# Mutants of a nanobody designed against a helix-turn-helix protein

The target was a DNA-binding helix-turn-helix protein from Anaerofustis stercorihominis.

Target sequence: MHAIYKSDTSLISAITKRIIRISEERKISIHSLAESSGIPPTTVYSLFDGKSQNPGIGVIYSLSRALDMKMDEFFSCDEMEELYKSELK

Starting nanobody, with both chains numbered sequentially: QVQLVESGGGLVQAGDSLRLSCAASGRTSSTFLMGWFRQAPGKERERVASIIIGIGVTDYADSVKGRFTISRDNAKRTLYLQMNTLKPEDTAVYYCAAEGYDGETYWGQGTQVTVSS

Modelled complex:
């Protein structure tokens, strides 16, 4: 809820960082990841163009499956922890 | 097609600062992710910093957090890496890279940074 209101540590920021860090660790491009997921590359790219602030859970699920990760593994990361902390007051 | 040309490398002493530049030309509007990578002799190329063009989100390798800052001047089509508090282990060839919506990754030719102790 609060993450939707466009902080510098927004939900979309955390998710895109997670995707980029994993792609770098595995030496794959975002395009290659999109092809492996079965999601149109344009849908994946919309996470990065500033137009989508609430990525669909199905998109995230498909990406995590292409990475051979469970959803909990995808979200158990520093990026999501930092988002949580940024919203504590 | 995107062409990337790095500049600003050189020989400096530990503790000094340098700013690297990467001039981008061609279909630069087709790129969504840019970054700086480095490769020391005998080592694999590693990511130093990245920036998502459309939303401005940056990220850094743990080894450079707090010392390096990536930024971009959209008007000049130029990516920067401000490197402060340089250490000998930062010695490497630094590469600018961009990933495009076409699925291609574009690389510059690299610029040498040497940090003497």
């Amino acid at each position: 809820m609060h993450a939707i209101y466009k902080s510098d540590t927004s939900l979309i920021s955390a998710i895109t960082k997670r995707i980029i860090r994993i792609s770098e660790e595995r030496k794959i491009s975002i395009h290659s990841l999109a092809e492996s997921s079965g999601i149109p590359p344009t849908t994946v790219y919309s996470l990065f163009d500033g137009k989508s602030q609430n990525p669909g859970i199905g998109v995230i699920y498909s990406l995590s499956r292409a990475l051979d990760m469970k959803m909990d593994e995808f979200f158990s990361c520093d990026e999501m922890e930092e988002l949580y902390k940024s919203e504590l007051k | 097609q995107v062409q990337l040309v790095e500049s600003g490398g050189g020989l400096v002493q530990a503790g000094d600062s340098l700013r690297l530049s990467c001039a981008a030309s061609g279909r630069t509007s087709s790129t969504f992710l840019m970054g700086w990578f480095r490769q020391a002799p005998g080592k694999e190329r590693e990511r130093v910093a990245s920036i998502i063009i459309g939303i401005g989100v940056t990220d850094y390798a743990d080894s450079v957090k707090g010392r390096f800052t990536i930024s971009r001047d959209n008007a000049k089509r130029t990516l920067y890496l401000q490197m402060n508090t340089l250490k000998p282990e930062d010695t490497a060839v630094y590469y600018c890279a961009a990933e495009g919506y076409d699925g291609e990754t574009y690389w510059g030719q690299g610029t040498q940074v040497t940090v003497s102790s």

All structures and binding effects described here were computed; none was measured.

## F32V and I52L

The F32V/I52L mutant was expected to bind far more weakly than the starting nanobody, which remained the working design. Binder Phe32 in CDR1 had rested against target Ile30, Tyr45 and Phe48, and binder Ile52 in CDR2 against target Thr16, Ile20 and Phe48. The mutant could not be placed reliably. Losing the ring or changing the branching may have spoiled this hydrophobic fit.

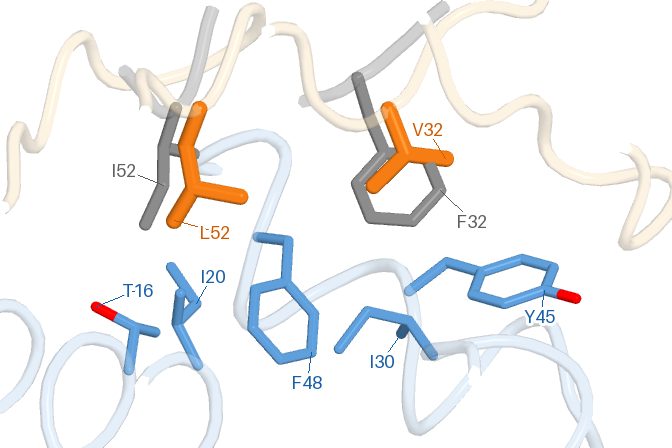
F32V and I52L, with old side chains in gray, new ones in orange, and target Thr16, Ile20, Ile30, Tyr45 and Phe48 in blue. Throughout, dashed lines are the polar contacts of just the one model drawn; the text counts only contacts that most of the models share.

## Y101E and G103N

Y101E and G103N in CDR3 made a poorer predicted binder than the working design. Binder Tyr101 had leaned on target Tyr45 and hydrogen-bonded to it through the backbone, while binder Gly103 grazed target Ser29, His31 and Tyr45. No dependable pose emerged, so lost aromatic packing was only one possible cause.

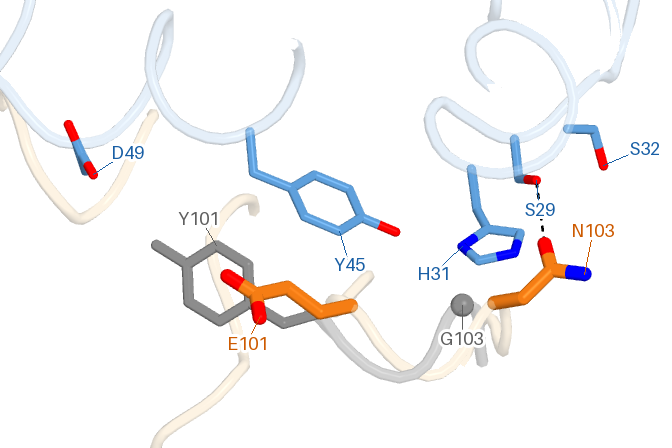
Y101E and G103N near target Ser29, His31 and Tyr45.

## F32S and T58V

In simulations of the complex, the F32S/T58V mutant was predicted to bind far less favorably than the working design. Its placement was uncertain. A small, polar serine seemed unlikely to cover target Ile30, Tyr45 and Phe48 as binder Phe32 had. Binder Thr58 had only brushed target Lys17, though its replacement could also have contributed.

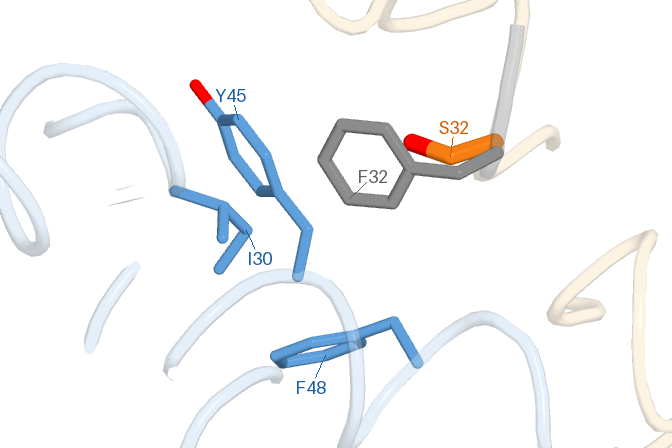
F32S beside target Ile30, Tyr45 and Phe48.

## L33D and Y101I

The computed verdict on L33D with Y101I was greatly reduced binding. Binder Leu33 had contacted target Ile20, and binder Tyr101 target Tyr45, but the mutant had no trustworthy pose. A carboxylate facing a hydrophobic side chain could have been costly, as could losing the tyrosine ring.

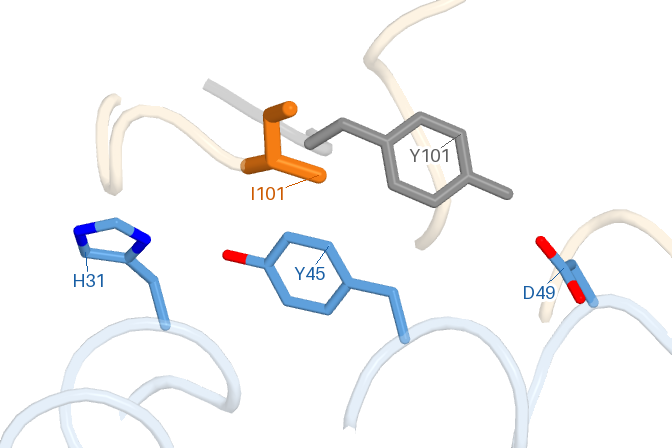
Y101I with target His31, Tyr45 and Asp49.

## S50G

S50G was predicted to be unfavorable for binding. Binder Ser50 in CDR2 had made only glancing contact with target Ile20, and the mutant's position was unresolved. Glycine might have loosened the backbone, but the contacts did not explain the loss.

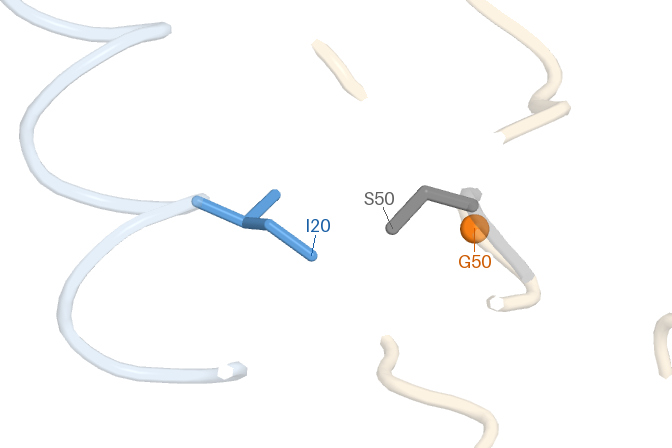
S50G near target Ile20.

## F32W and I52M

With F32W and I52M, modelled engagement with the target faded sharply. The original binder side chains had both met target Phe48, and no convincing arrangement was found for their replacements. Both positions stayed hydrophobic, which suggested that size or shape mattered at one or both.

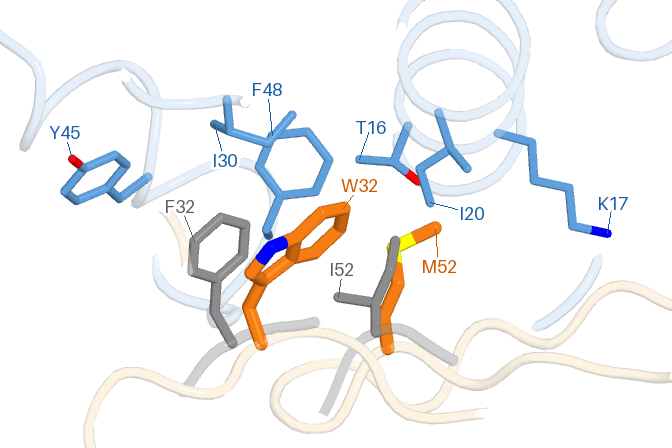
F32W and I52M among target Thr16, Ile20, Ile30, Tyr45 and Phe48.

## I52Y

The I52Y mutant was expected to bind far more weakly than the working design. Binder Ile52 had fitted against target Thr16, Ile20 and Phe48, whereas tyrosine gave no reliable pose. This single mutation showed that the position was sensitive, perhaps because a broad ring could not fit where a compact, branched side chain had.

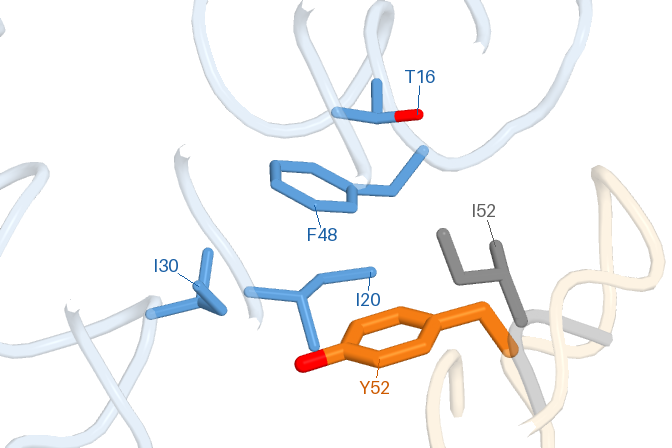
I52Y facing target Thr16, Ile20, Ile30 and Phe48.

## F32Y

F32Y made a far better predicted binder and became the working design. The pose shifted, and the binder's ring kept target Ile30 and Phe48 while exchanging Tyr45 for Ile20. Target Lys17 gained a hydrogen bond with the backbone of binder Thr58 and contact with binder Asp59, which lost its salt bridge to target Arg21.

Binder Arg47 left target Glu24 and the like-charged Arg21, while binder Glu99 came close to target Glu24. The added hydroxyl had no evident hydrogen-bond partner on the target, so the gain may have come from the rearrangement as a whole.

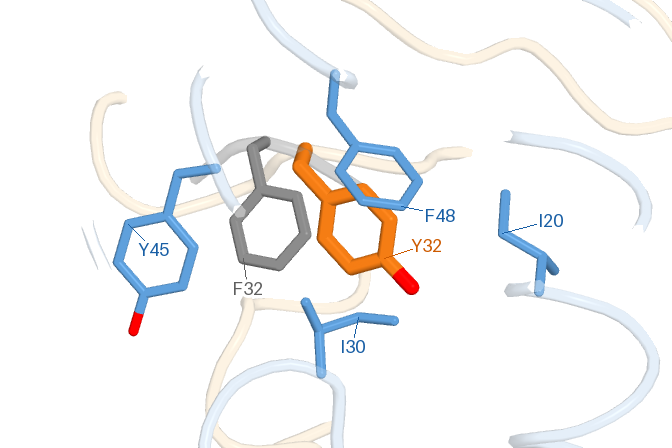
F32Y with target Ile20, Ile30, Tyr45 and Phe48.

## E99M

In the modelled complex, the E99M mutant bound about as favorably as the working design, and it was not kept. Binder Glu99 in CDR3 had sat near the similarly negative target Glu24, while methionine found no lasting contact. Removing that repulsion apparently was not enough to help.

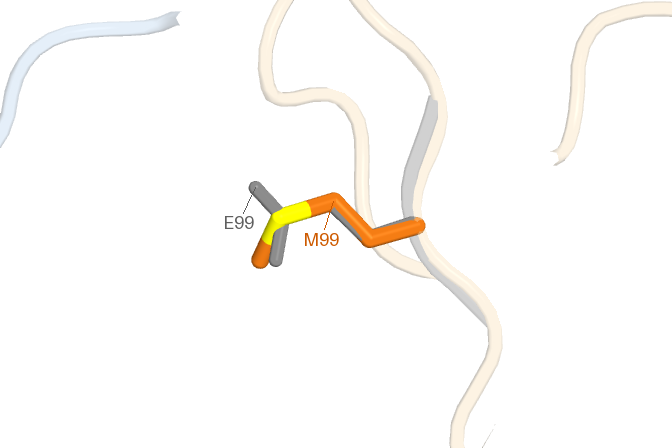
E99M, with no target residue close enough to draw.

## I52M

The predicted verdict on I52M alone was greatly reduced binding. Binder Ile52 had bridged target Ile20 and Phe48. Methionine kept target Ile20 but traded Phe48 for Thr16 and Lys17, and binder Thr58 gained hydrogen bonds to target Asp8. These additions seemingly could not replace the fit of isoleucine against the target's aromatic ring.

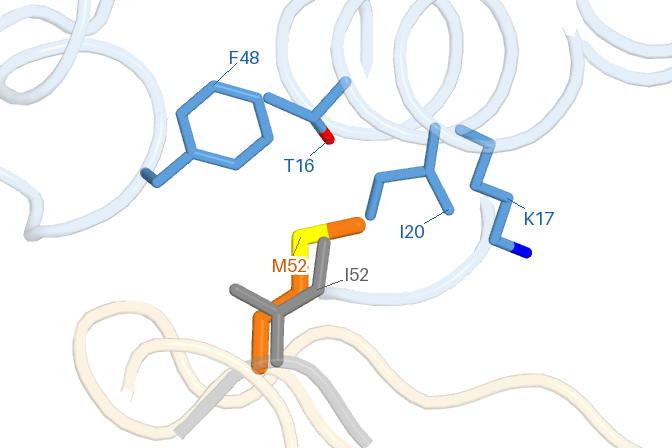
I52M among target Thr16, Lys17, Ile20 and Phe48.

## G54P

G54P was computed to be strongly unfavorable for binding. Binder Gly54 in CDR2 had skimmed target Phe48 and Asp49; proline pressed against the aspartate, and the pose moved. Its bulk or its restricted backbone may have disturbed a loop shape that glycine allowed.

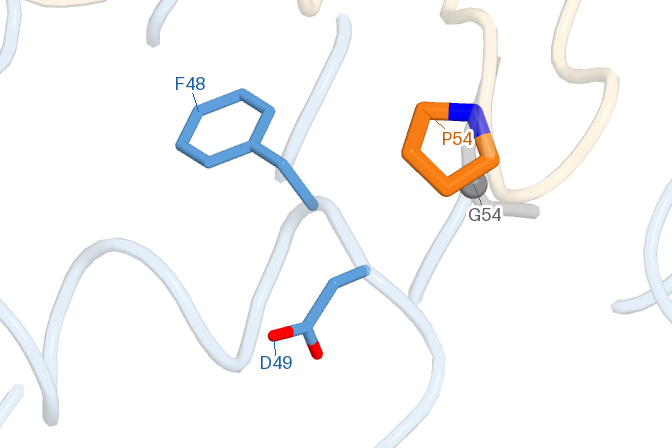
G54P beside target Phe48 and Asp49.

## V57T and E99R

With V57T and E99R, predicted engagement strengthened, and both entered the working design. Binder Val57 had touched target Asp8, Ser13 and Lys17. Threonine, similar in shape but bearing a hydroxyl, kept the last two and hydrogen-bonded to the serine. Binder Arg99 replaced the repulsion at target Glu24 with packing and a salt bridge, and binder Ile55 picked up target Thr16. Both mutations made chemical sense, but their shares of the gain could not be separated.

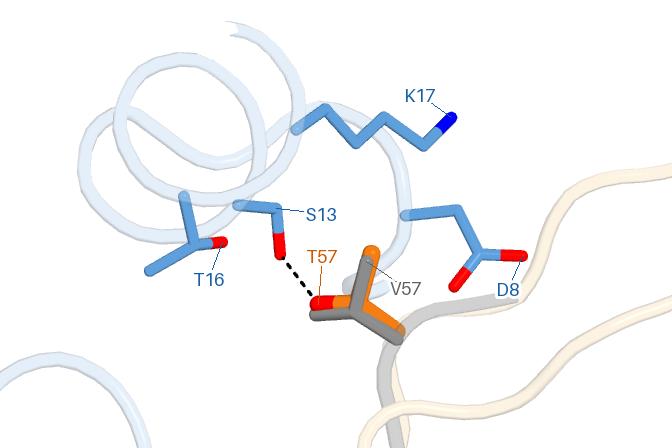
V57T with target Asp8, Ser13, Thr16 and Lys17.

## T58M and D59N

The T58M/D59N mutant was expected to bind more weakly than the working design. Binder Thr58, by now only grazing target Lys17, became a methionine that lay against target Asp8 and made a backbone hydrogen bond to it. Binder Asp59 had rested on target Lys17, but asparagine held no stable contact. Losing a negative charge beside that lysine may have outweighed the new interactions.

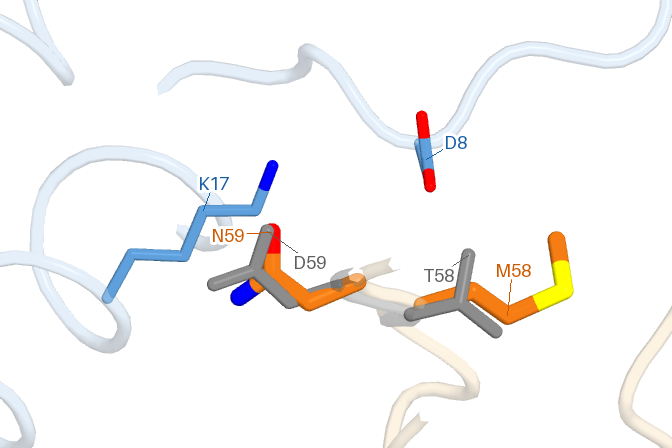
T58M and D59N near target Asp8 and Lys17.

## G54D and D59E

G54D and D59E together made a poorer predicted binder than the working design. Binder Gly54 had lightly touched target Phe48, Asp49 and Gly50, and its replacement sat against Asp49. Binder Glu59 preserved the contact with target Lys17. Crowding two acidic residues together was a plausible cause, though this pair of mutations could not establish it.

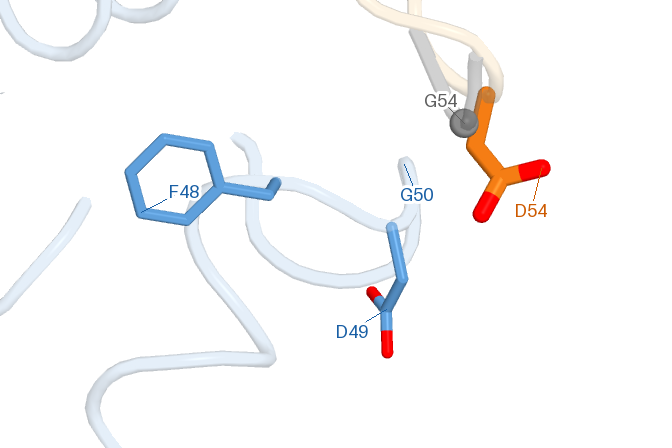
G54D beside target Phe48, Asp49 and Gly50.

## G100K and T105E

In simulations, the G100K/T105E mutant was predicted to bind more favorably than the working design, and both mutations were carried forward. Neither CDR3 position made a persistent target contact before or after, so the contacts left the gain unexplained. An indirect effect on loop shape was possible.

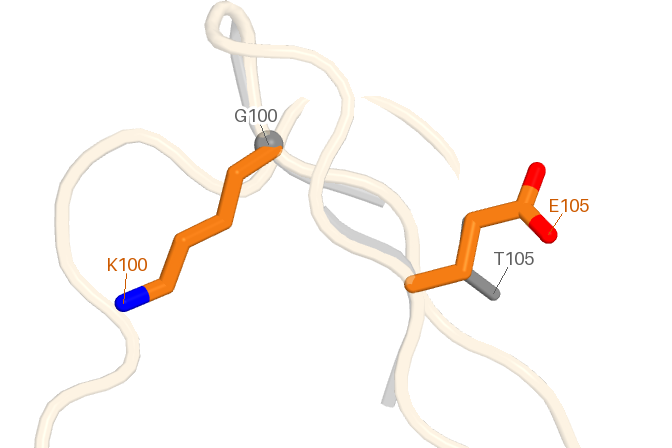
G100K and T105E, with no target residue near enough to show.

## I52P and G54E

The computed verdict on I52P with G54E was greatly reduced binding. Proline gave up binder Ile52's hold on target Ile20 and Phe48, and binder Glu54 met the like-charged target Asp49, which glycine had only brushed. Binder Thr57 also lost target Ser13 and Lys17. Binder Ile55 gained contact with target Ile12 and Phe48, including a hydrogen bond between backbones with the latter, but this apparently did not compensate.

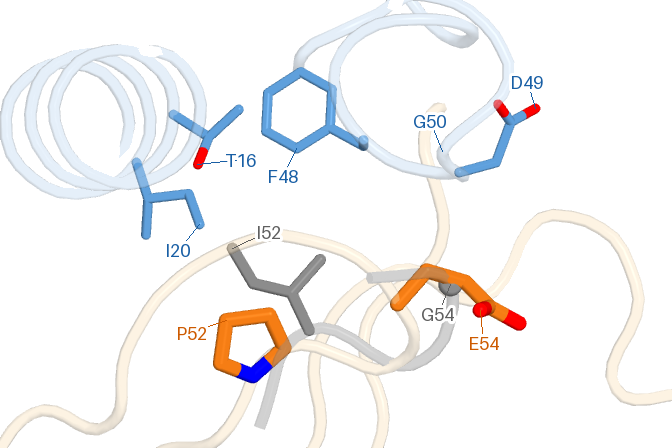
I52P and G54E with target Thr16, Ile20, Phe48 and Asp49.

## Y32R and Y101D

Y32R with Y101D was predicted to be strongly unfavorable for binding. Binder Tyr32 had covered target Ile20, Ile30 and Phe48. Binder Tyr101 had lain against target Ile30, Tyr45 and Phe48, its backbone hydrogen-bonded to those of target Ile30 and His31. The mutant could not be positioned with confidence, plausibly because charged side chains suited this hydrophobic patch poorly.

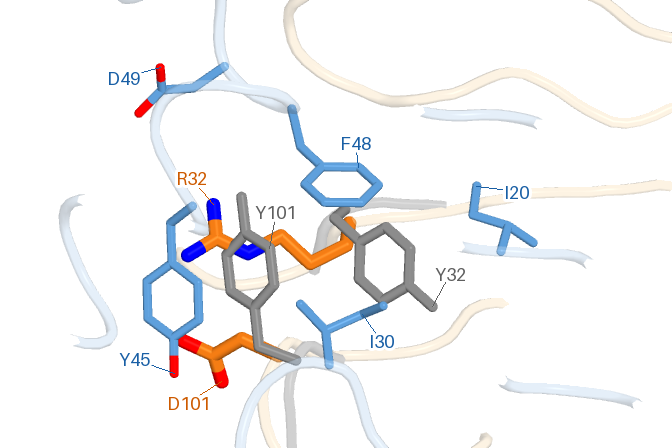
Y32R and Y101D laid onto the earlier design's pose, with target Ile20, Ile30, Tyr45 and Phe48.

## L33Q

With L33Q, modelled engagement weakened relative to the working design. Binder Leu33 had nestled against target Ile20, whereas glutamine only skirted target Ile20 and Glu24. A polar amide was probably a poorer partner for the isoleucine.

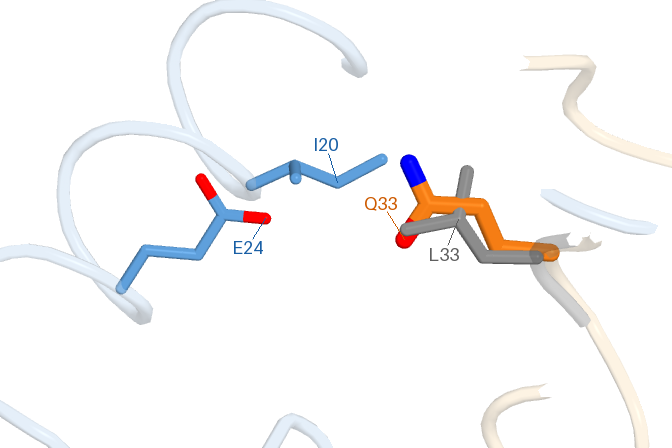
L33Q near target Ile20 and Glu24.

## D59E

The D59E mutant was expected to bind about as tightly as the working design, and it was not adopted. Glutamate kept the aspartate's contact with target Lys17, and binder Arg47 gained a salt bridge to target Glu24 without evident benefit. This pointed to G54D as the likelier liability in G54D/D59E, although the working design had changed in between.

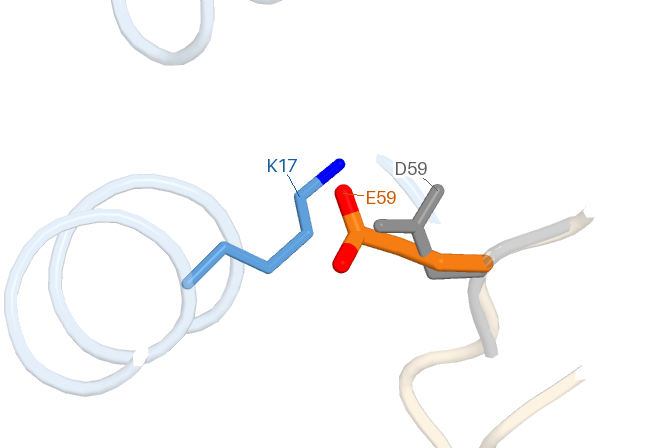
D59E beside target Lys17.

## The design with F32Y, V57T, E99R, G100K and T105E

The best design overall carried these five mutations. It was predicted to bind far better than the starting nanobody, and its interface was modelled with confidence.

Final sequence: QVQLVESGGGLVQAGDSLRLSCAASGRTSSTYLMGWFRQAPGKERERVASIIIGIGTTDYADSVKGRFTISRDNAKRTLYLQMNTLKPEDTAVYYCAARKYDGEEYWGQGTQVTVSS

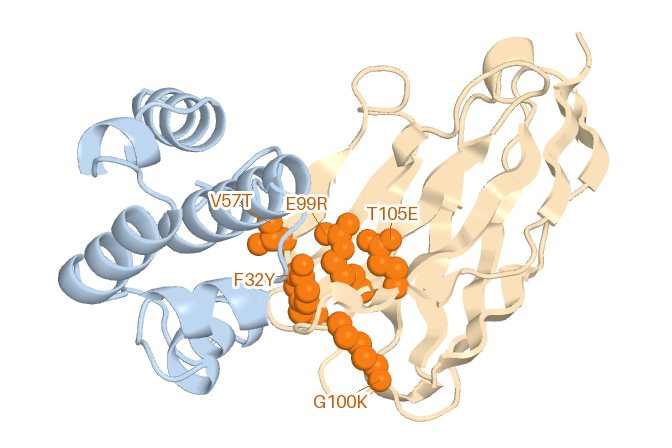
The whole final complex, with the target in pale blue, the binder in pale orange and the side chains that differ from the start as orange spheres.

## What the target wanted from a binder

The predictions favored close hydrophobic cover of target Ile20, Ile30, Tyr45 and Phe48, supplied by binder Tyr32, Leu33, Ile52 and Tyr101. Tyrosine far outperformed phenylalanine at binder position 32, leucine beat glutamine at 33, and every mutant that replaced Ile52 fared much worse. The case for an aromatic residue at 101 was less direct, since it was never changed alone.

Around that core, the favored design offered complementary polar groups. Binder Thr57 hydrogen-bonded to target Ser13, and binder Thr58 to target Asp8 and Lys17. Binder Arg99 paired with target Glu24, and either acidic residue at binder position 59 suited target Lys17. Binder Lys100 and Glu105 were favored as a pair, for reasons the contacts did not reveal.

The predictions argued against small or charged replacements for the binder's aromatic residues, polar side chains at 33, glycine at 50, and proline or probably an acid in place of Gly54 beside target Asp49. Extra contacts at the edge did not rescue predicted binding when the fit of binder Ile52 was lost.